Biochemist: What is the target, and where does the binder sit?

Structural biologist: It is BetI, an HTH-type transcriptional regulator from Gammaproteobacteria, possibly just one domain. The binder, a nanobody, sits on a mostly helical surface that mixes acidic and hydrophobic side chains. All structures and binding effects here are computed, and none has been checked by experiment.

Biochemist: The target sequence is MIIEGNFDASQVNGPAMKTWLAFWATSMHHPSLHRLQRINDHRLYSNLCCQFRRVLPLDQARSAARGLAALIDGLWLRGALSGDAFDTEQAHQIAYEYMDFQLAKQVS

The starting nanobody is EVQLVESGGGLVQAGGSLRLFCAASGFPSSESSTAWLRQAPGKRREWVALIYRSGRIVYADSVKDRFTISRDNAKNTVSLQMNSLKPEDTAIYFCARIDGLGFLLWGQGTQVTVSS

A model of the two together, with the target as the first chain:
């Protein structure tokens, strides 16, 4: 599952989250790292869009995928900045409820 | 076999009430989100209400404070209590099961007609 894989325990521990945050900040200043960051962002978006496209028209699938990708990154960022233990269950609930709402809003 | 069946539709005068039912078979209703949608003649289908598997609820602005969605796990049903009905609520009402990205199941729909 794409959502669960983004919140795997090996990726949401405090040292790992601090490492990823440092990478994001550094990547903006180094062209090779910036390119890697863009490739990773595109891969997440493309995977999410492919899944939404199974049940949504293309324009709506793109919008839902961009929103979900941003939500996943935001949950990561807020967790990393807070210093608290990452609440994986809450992150899953937030992400799944976002997906279900996007699907419910689609009239076909 | 997995099915959703809507019932409870009918003709009612403006200001009246109806209760719609969505009976699930082949899966527990508590394991997925359930939405009510409606489609008026000549219009696109629109979302009305959603109950998440967690029990959290969201309504469309047009029906907020008039409609109430609820889930009865013992009867494996999701219902929609519709109060203060208006002629613009006239539509075929559908329930849909939503289970993440992988599954969207529809019922056949039930007609609600609100006379002025």
């Amino acid at each position: 599952m794409i959502i669960e894989g983004n919140f795997d325990a090996s990726q949401v521990n405090g040292p790992a989250m601090k490492t990823w945050l440092a990478f994001w900040a550094t990547s903006m200043h180094h062209p090779s790292l910036h390119r890697l960051q863009r490739i990773n962002d595109h891969r997440l978006y493309s995977n999410l869009c492919c899944q939404f496209r199974r049940v949504l028209p293309l324009d709506q699938a793109r919008s839902a995928a961009r929103g979900l990708a941003a939500l996943i990154d935001g949950l990561w960022l807020r967790g990393a900045l807070s210093g608290d233990a990452f609440d994986t269950e809450q992150a899953h609930q937030i992400a799944y409820e976002y997906m279900d709402f996007q699907l419910a809003k689609q009239v076909s | 076999e997995v099915q959703l069946v809507e019932s409870g539709g009918g003709l009612v005068q403006a200001g009246g009430s109806l209760r719609l039912f969505c009976a699930a078979s082949g899966f527990p209703s508590s394991e997925s989100s359930t939405a009510w949608l409606r489609q008026a003649p000549g219009k696109r289908r629109e979302w009305v209400a959603l109950i998440y598997r967690s029990g959290r609820i969201v309504y469309a602005d047009s029906v907020k404070d008039r409609f109430t969605i609820s889930r009865d796990n013992a009867k494996n049903t999701v219902s929609l209590q519709m109060n203060s009905l208006k002629p613009e609520d006239t539509a075929i009402y559908f329930c849909a099961r939503i289970d993440g990205l992988g599954f969207l199941l529809w019922g056949q729909g039930t007609q609600v007609t609100v006379s002025s």

With each chain numbered sequentially, what touches what?

Structural biologist: The binder's CDR2 and framework W47 surround target F101, and CDR2 also reaches target E97. Binder S33 and G100 hydrogen-bond to target D100, while CDR3 covers hydrophobic residues nearby. Each variant is compared with the template, the best design so far.

Biochemist: Take the binder swap Y52->H, in CDR2.

Structural biologist: It ranks far worse. Y52 lies against target E97 and D100, and with histidine there is no reliable pose. The smaller, more polar ring may cover that surface poorly.

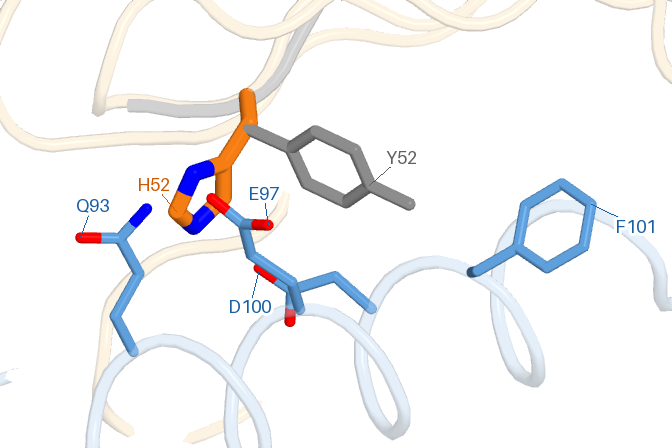
Y52->H overlaid on the template pose near target E97, D100 and F101, with old side chains gray, new ones orange and target residues blue. Here and below, any dashes link polar atoms that lie close in one sampled model; only those that persist from model to model count as bonds in the text.

Biochemist: What about A35->R/I98->Y/G102->Y?

Structural biologist: Far worse, with no dependable placement. Binder A35 and G102 only graze target A104 and R54 respectively, while I98 rests on target D100, L103 and A104. Crowding is plausible, but no single swap can be blamed.

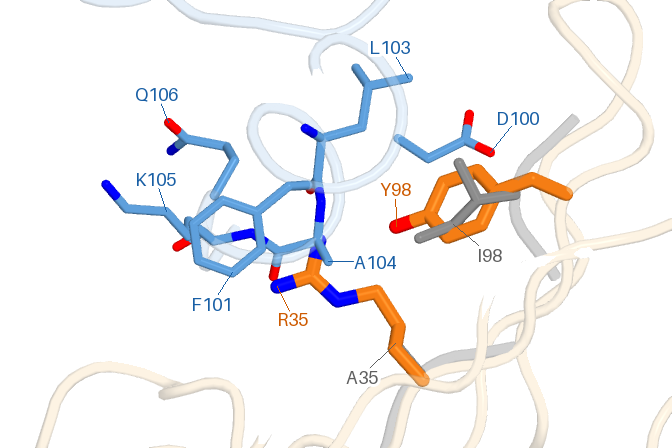
I98->Y and A35->R overlaid near target D100, L103 and A104.

Biochemist: And L50->F, in CDR2?

Structural biologist: This ranks far worse. Binder L50 presses against target F101, and phenylalanine leaves the docking uncertain. A rigid ring may not fit the space leucine fills.

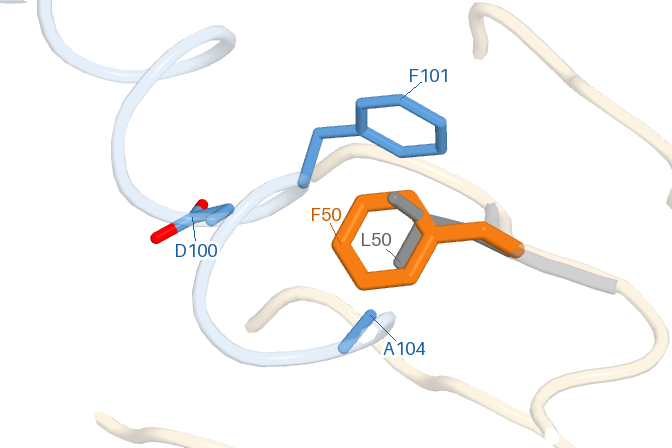
L50->F overlaid near target D100, F101 and A104.

Biochemist: How does S54->N do?

Structural biologist: It ranks worse. Binder S54 hydrogen-bonds to target E97. Asparagine can also donate a hydrogen bond, but it yields no trustworthy pose, perhaps because the spacing suits a short side chain.

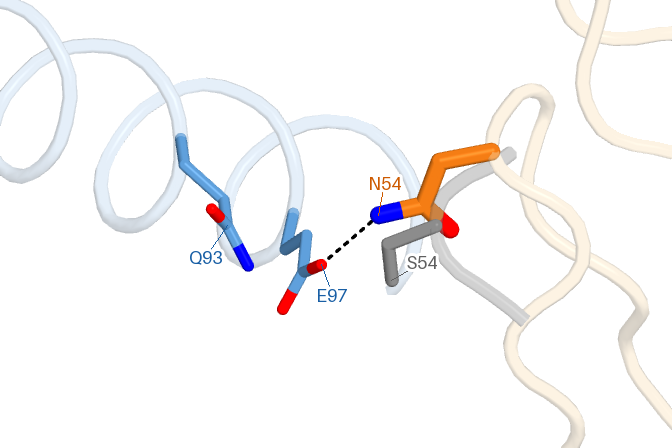
S54->N beside target Q93 and E97.

Biochemist: Suppose CDR2 takes L50->I/Y52->E/S54->Y.

Structural biologist: The variant ranks far worse and has no settled pose. The original residues contact target F101, E97 and D100. Glutamate near two acids could be repelled, though its effect is not isolated.

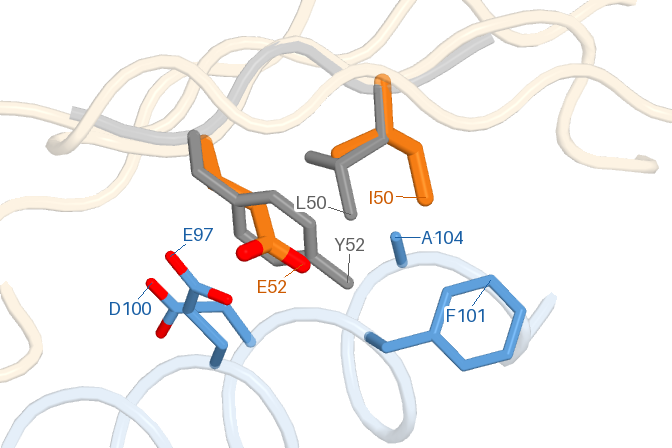
L50->I and Y52->E overlaid near target E97, D100 and F101.

Biochemist: What does F103->R do in CDR3?

Structural biologist: It ranks far worse, and the docking becomes uncertain. Binder F103 has no persistent contact with the target, so the contacts do not explain this.

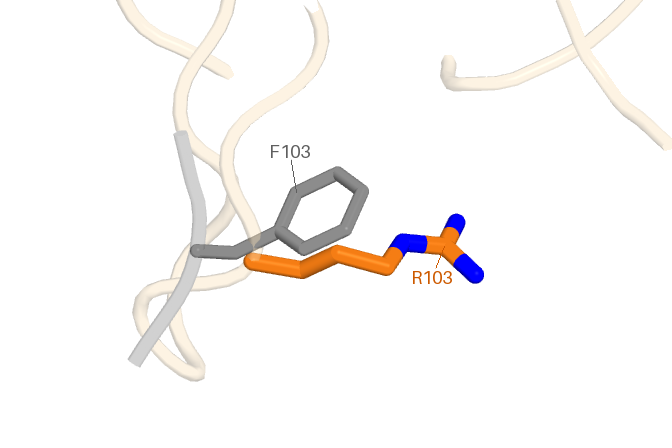
F103->R overlaid on the template pose, with no target residue close enough to draw.

Biochemist: Consider Y52->L/R56->L/G100->S.

Structural biologist: That ranks far worse, without a reliable pose. It removes the binder's ring beside target E97 and D100 and its salt bridge from R56 to E97. It also alters G100, whose backbone bonds to target D100. Any of these could matter.

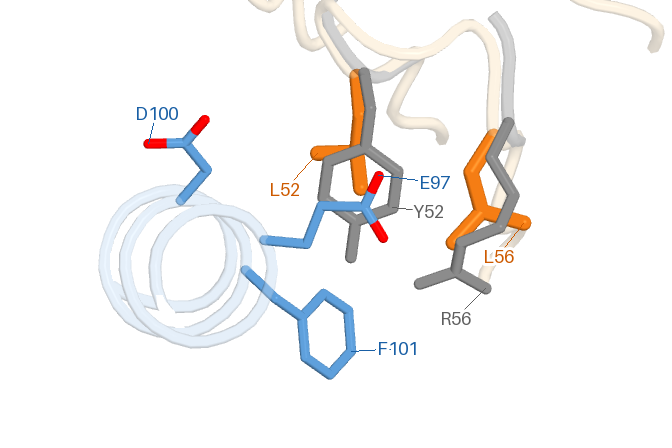
Y52->L and R56->L overlaid near target E97, D100 and F101.

Biochemist: And I98->A alone?

Structural biologist: Far worse, with no clear placement. Binder I98 covers target D100, L103 and A104, and a lone methyl group probably leaves too much of that patch unfilled.

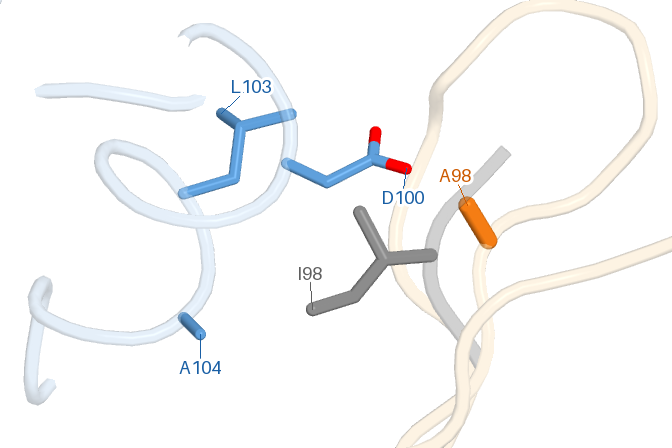
I98->A overlaid near target D100, L103 and A104.

Biochemist: How about L50->F/Y52->L/I98->V?

Structural biologist: It ranks far worse and docks unconvincingly. All three binder positions originally lie against the target's stretch from E97 to A104. L50->F is already damaging alone, so this says little about the other swaps.

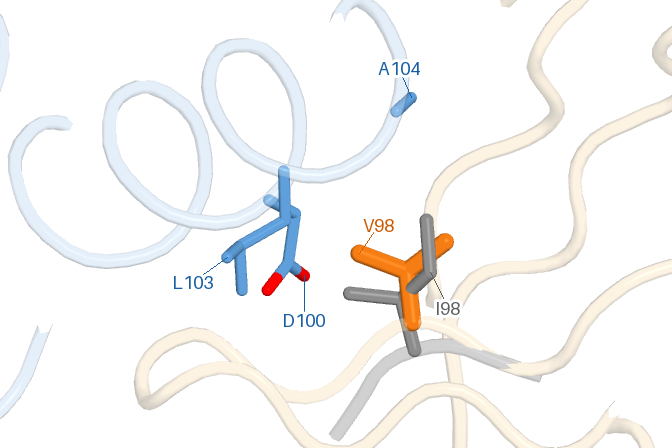
I98->V overlaid near target D100, L103 and A104.

Biochemist: What happens with D99->H, in CDR3?

Structural biologist: It ranks better and becomes the template. Binder D99 only brushes target D100, whereas histidine packs against target Y96. Trading an acid near another acid for a ring against a ring probably helps. Binder Y52 also gains contact with target F101, and binder L101 with target L103.

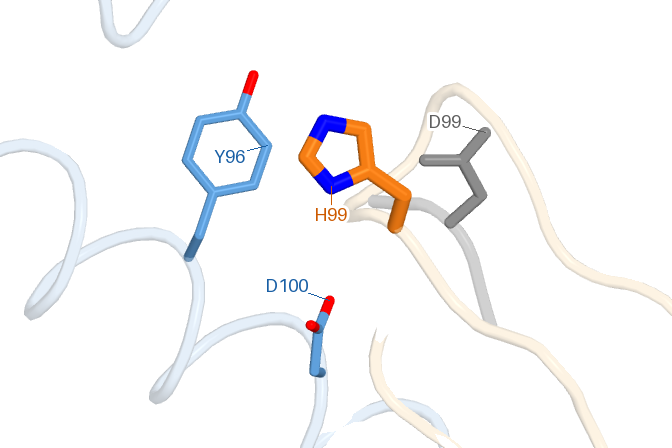
D99->H beside target Y96 and D100.

Biochemist: On that template, S29->V/I98->F/L104->I?

Structural biologist: The variant ranks better, and all three swaps carry forward. Binder F98 covers target D100, L103 and A104 as isoleucine does, and binder I104 keeps leucine's contact with target V55. Position 29, in CDR1, makes no steady contact either way, and binder L101 loses target L103. The larger ring may fill its patch better, but the contacts do not establish the cause.

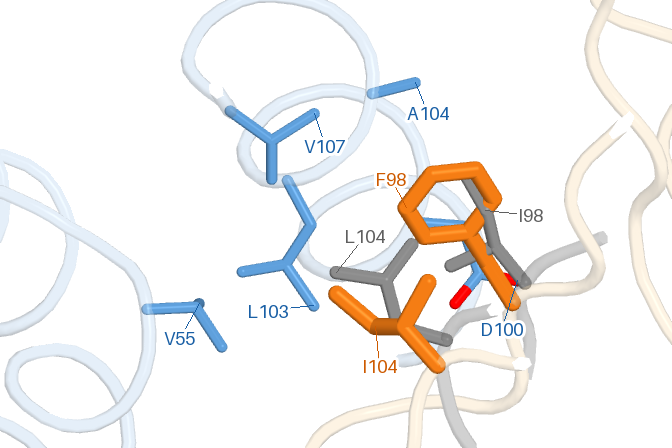
I98->F and L104->I near target V55, D100, L103, A104 and V107.

Biochemist: And S32->V/L101->F/G102->E?

Structural biologist: This ranks far worse, with no dependable pose. In the template, binder L101 sits against target Q51, F52 and M99, while binder S32 and G102 make no lasting contact. The swaps' effects cannot be separated here.

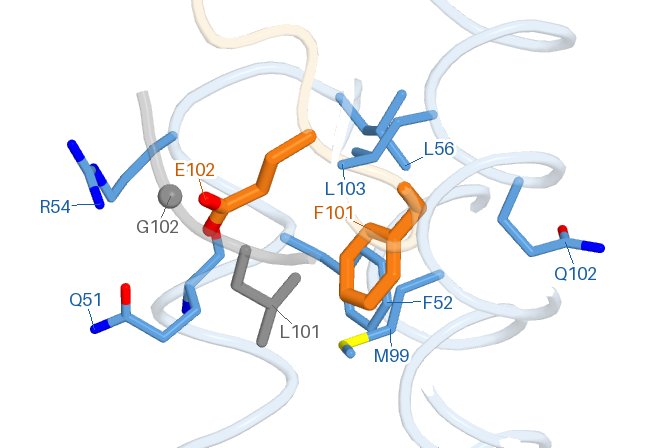
L101->F and G102->E overlaid near target Q51, F52, R54 and M99.

Biochemist: Where does S33->Y/L50->I/Y52->L land?

Structural biologist: It ranks far worse, its placement unresolved. Binder S33, in CDR1, hydrogen-bonds to target D100, and tyrosine may be too bulky there. But both other swaps alter residues touching target F101, so the blame stays open.

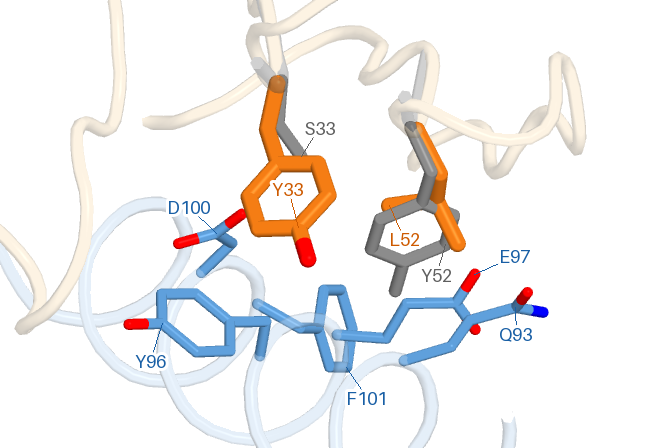
S33->Y and Y52->L overlaid near target E97, D100 and F101.

Biochemist: What about L101->F/F103->P?

Structural biologist: It ranks better, giving a new template. Binder F101 keeps leucine's contacts with target Q51, F52 and M99 and adds I2, L48 and L68, suggesting that the ring reaches deeper into a hydrophobic pocket. Binder P103, like its predecessor, has no steady contact, and framework R45 now meets target S108. Proline could help shape the loop, so neither swap gets sole credit. Evidently phenylalanine at 101 can be accommodated, despite the earlier variant containing it.

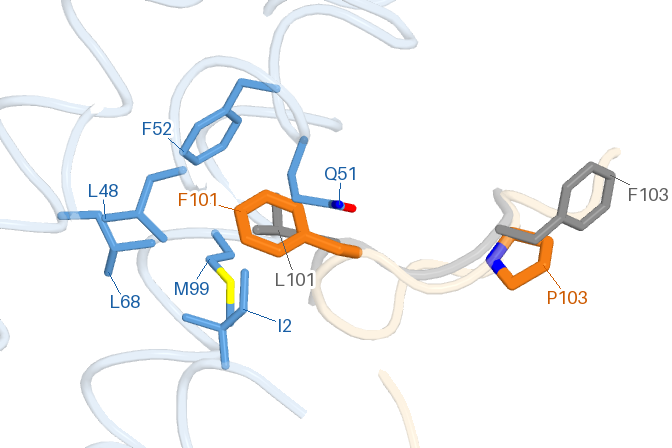
L101->F and F103->P, with target I2, L48, Q51, F52, L68 and M99.

Biochemist: Then S33->E/F101->L?

Structural biologist: Far worse, and no reliable pose emerges. The binder gives up both its pocket-filling ring and its serine at target D100, where glutamate brings a like charge. Either change could contribute.

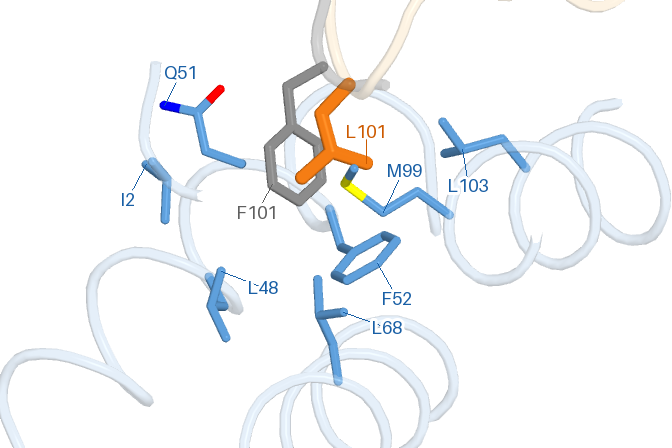
F101->L overlaid near target I2, L48, F52, L68 and M99.

Biochemist: And S33->D by itself?

Structural biologist: It ranks worse. Aspartate still touches target D100, but serine's hydrogen bond gives way to two negative charges close together, which likely repel. Binder F98 also loses a contact it has in the template with target V107.

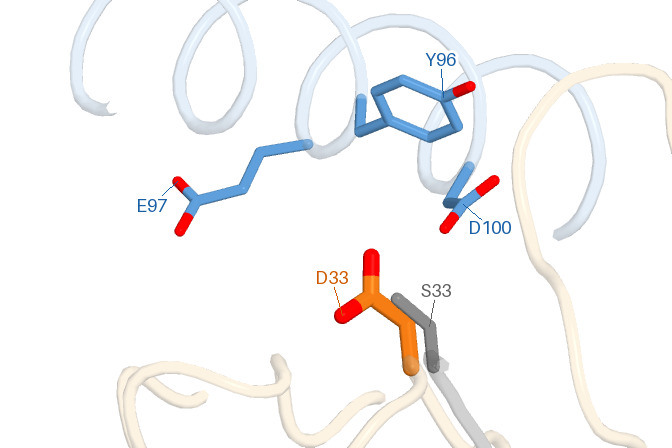
S33->D beside target Y96, E97 and D100.

Biochemist: What does Y52->L do alone?

Structural biologist: It ranks worse. Leucine still contacts target E97 and F101, but its neighbors shift. Binder R56 loses its salt bridge to E97, and W47 loses target F101 and A104. New contacts, from binder L50 to target A104, R53 to target Y96 and the S54 backbone to target E97, apparently do not compensate. Tyrosine may hold this region in register.

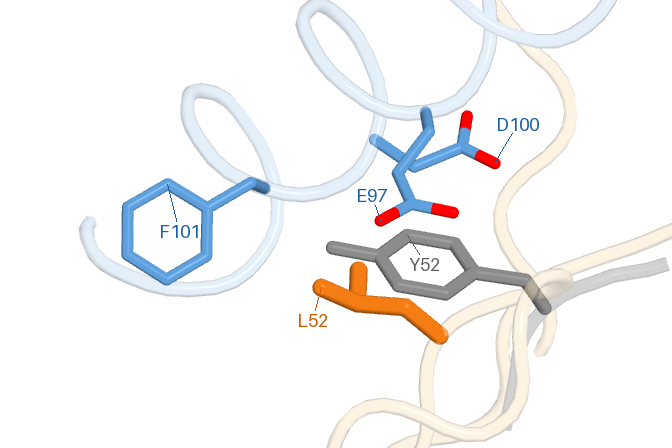
Y52->L beside target E97, D100 and F101.

Biochemist: Which design is best overall?

Structural biologist: The one carrying S29->V/I98->F/D99->H/L101->F/F103->P/L104->I. It ranks far better than the start, though its predicted interface is only moderately confident.

Its sequence is EVQLVESGGGLVQAGGSLRLFCAASGFPVSESSTAWLRQAPGKRREWVALIYRSGRIVYADSVKDRFTISRDNAKNTVSLQMNSLKPEDTAIYFCARFHGFGPILWGQGTQVTVSS

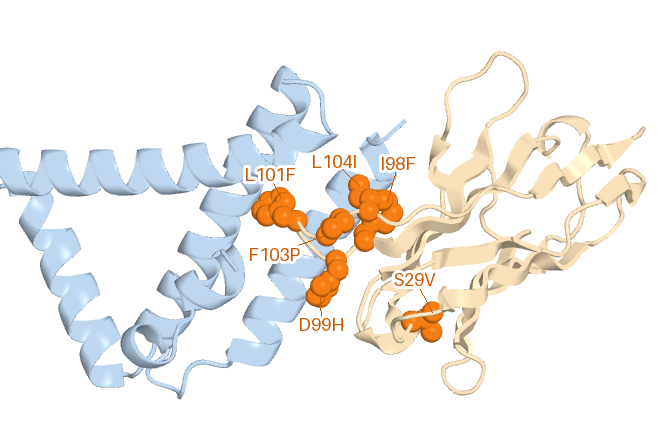
The final complex, with the target pale blue, the binder pale orange and side chains that differ from the start as orange spheres.

Biochemist: So what does this target want from a binder?

Structural biologist: The predictions favor hydrophobic and aromatic packing from CDR3. That means binder F101 in the pocket lined by target L48, F52, L68 and M99, F98 over target L103 and A104, H99 against target Y96, and I104 on target V55. Among these, only histidine's benefit is isolated.

They also favor keeping binder W47, L50, Y52 and V58 around target F101. The target's acids suit hydrogen-bond donors and positive charge: binder S33 and the G100 backbone for D100, and binder S54 and R56 for E97.

On the binder, they argue against acids near target D100, alanine at 98, phenylalanine at 50, asparagine at 54, histidine or leucine at 52, and arginine at 103, even though that position makes no steady contact.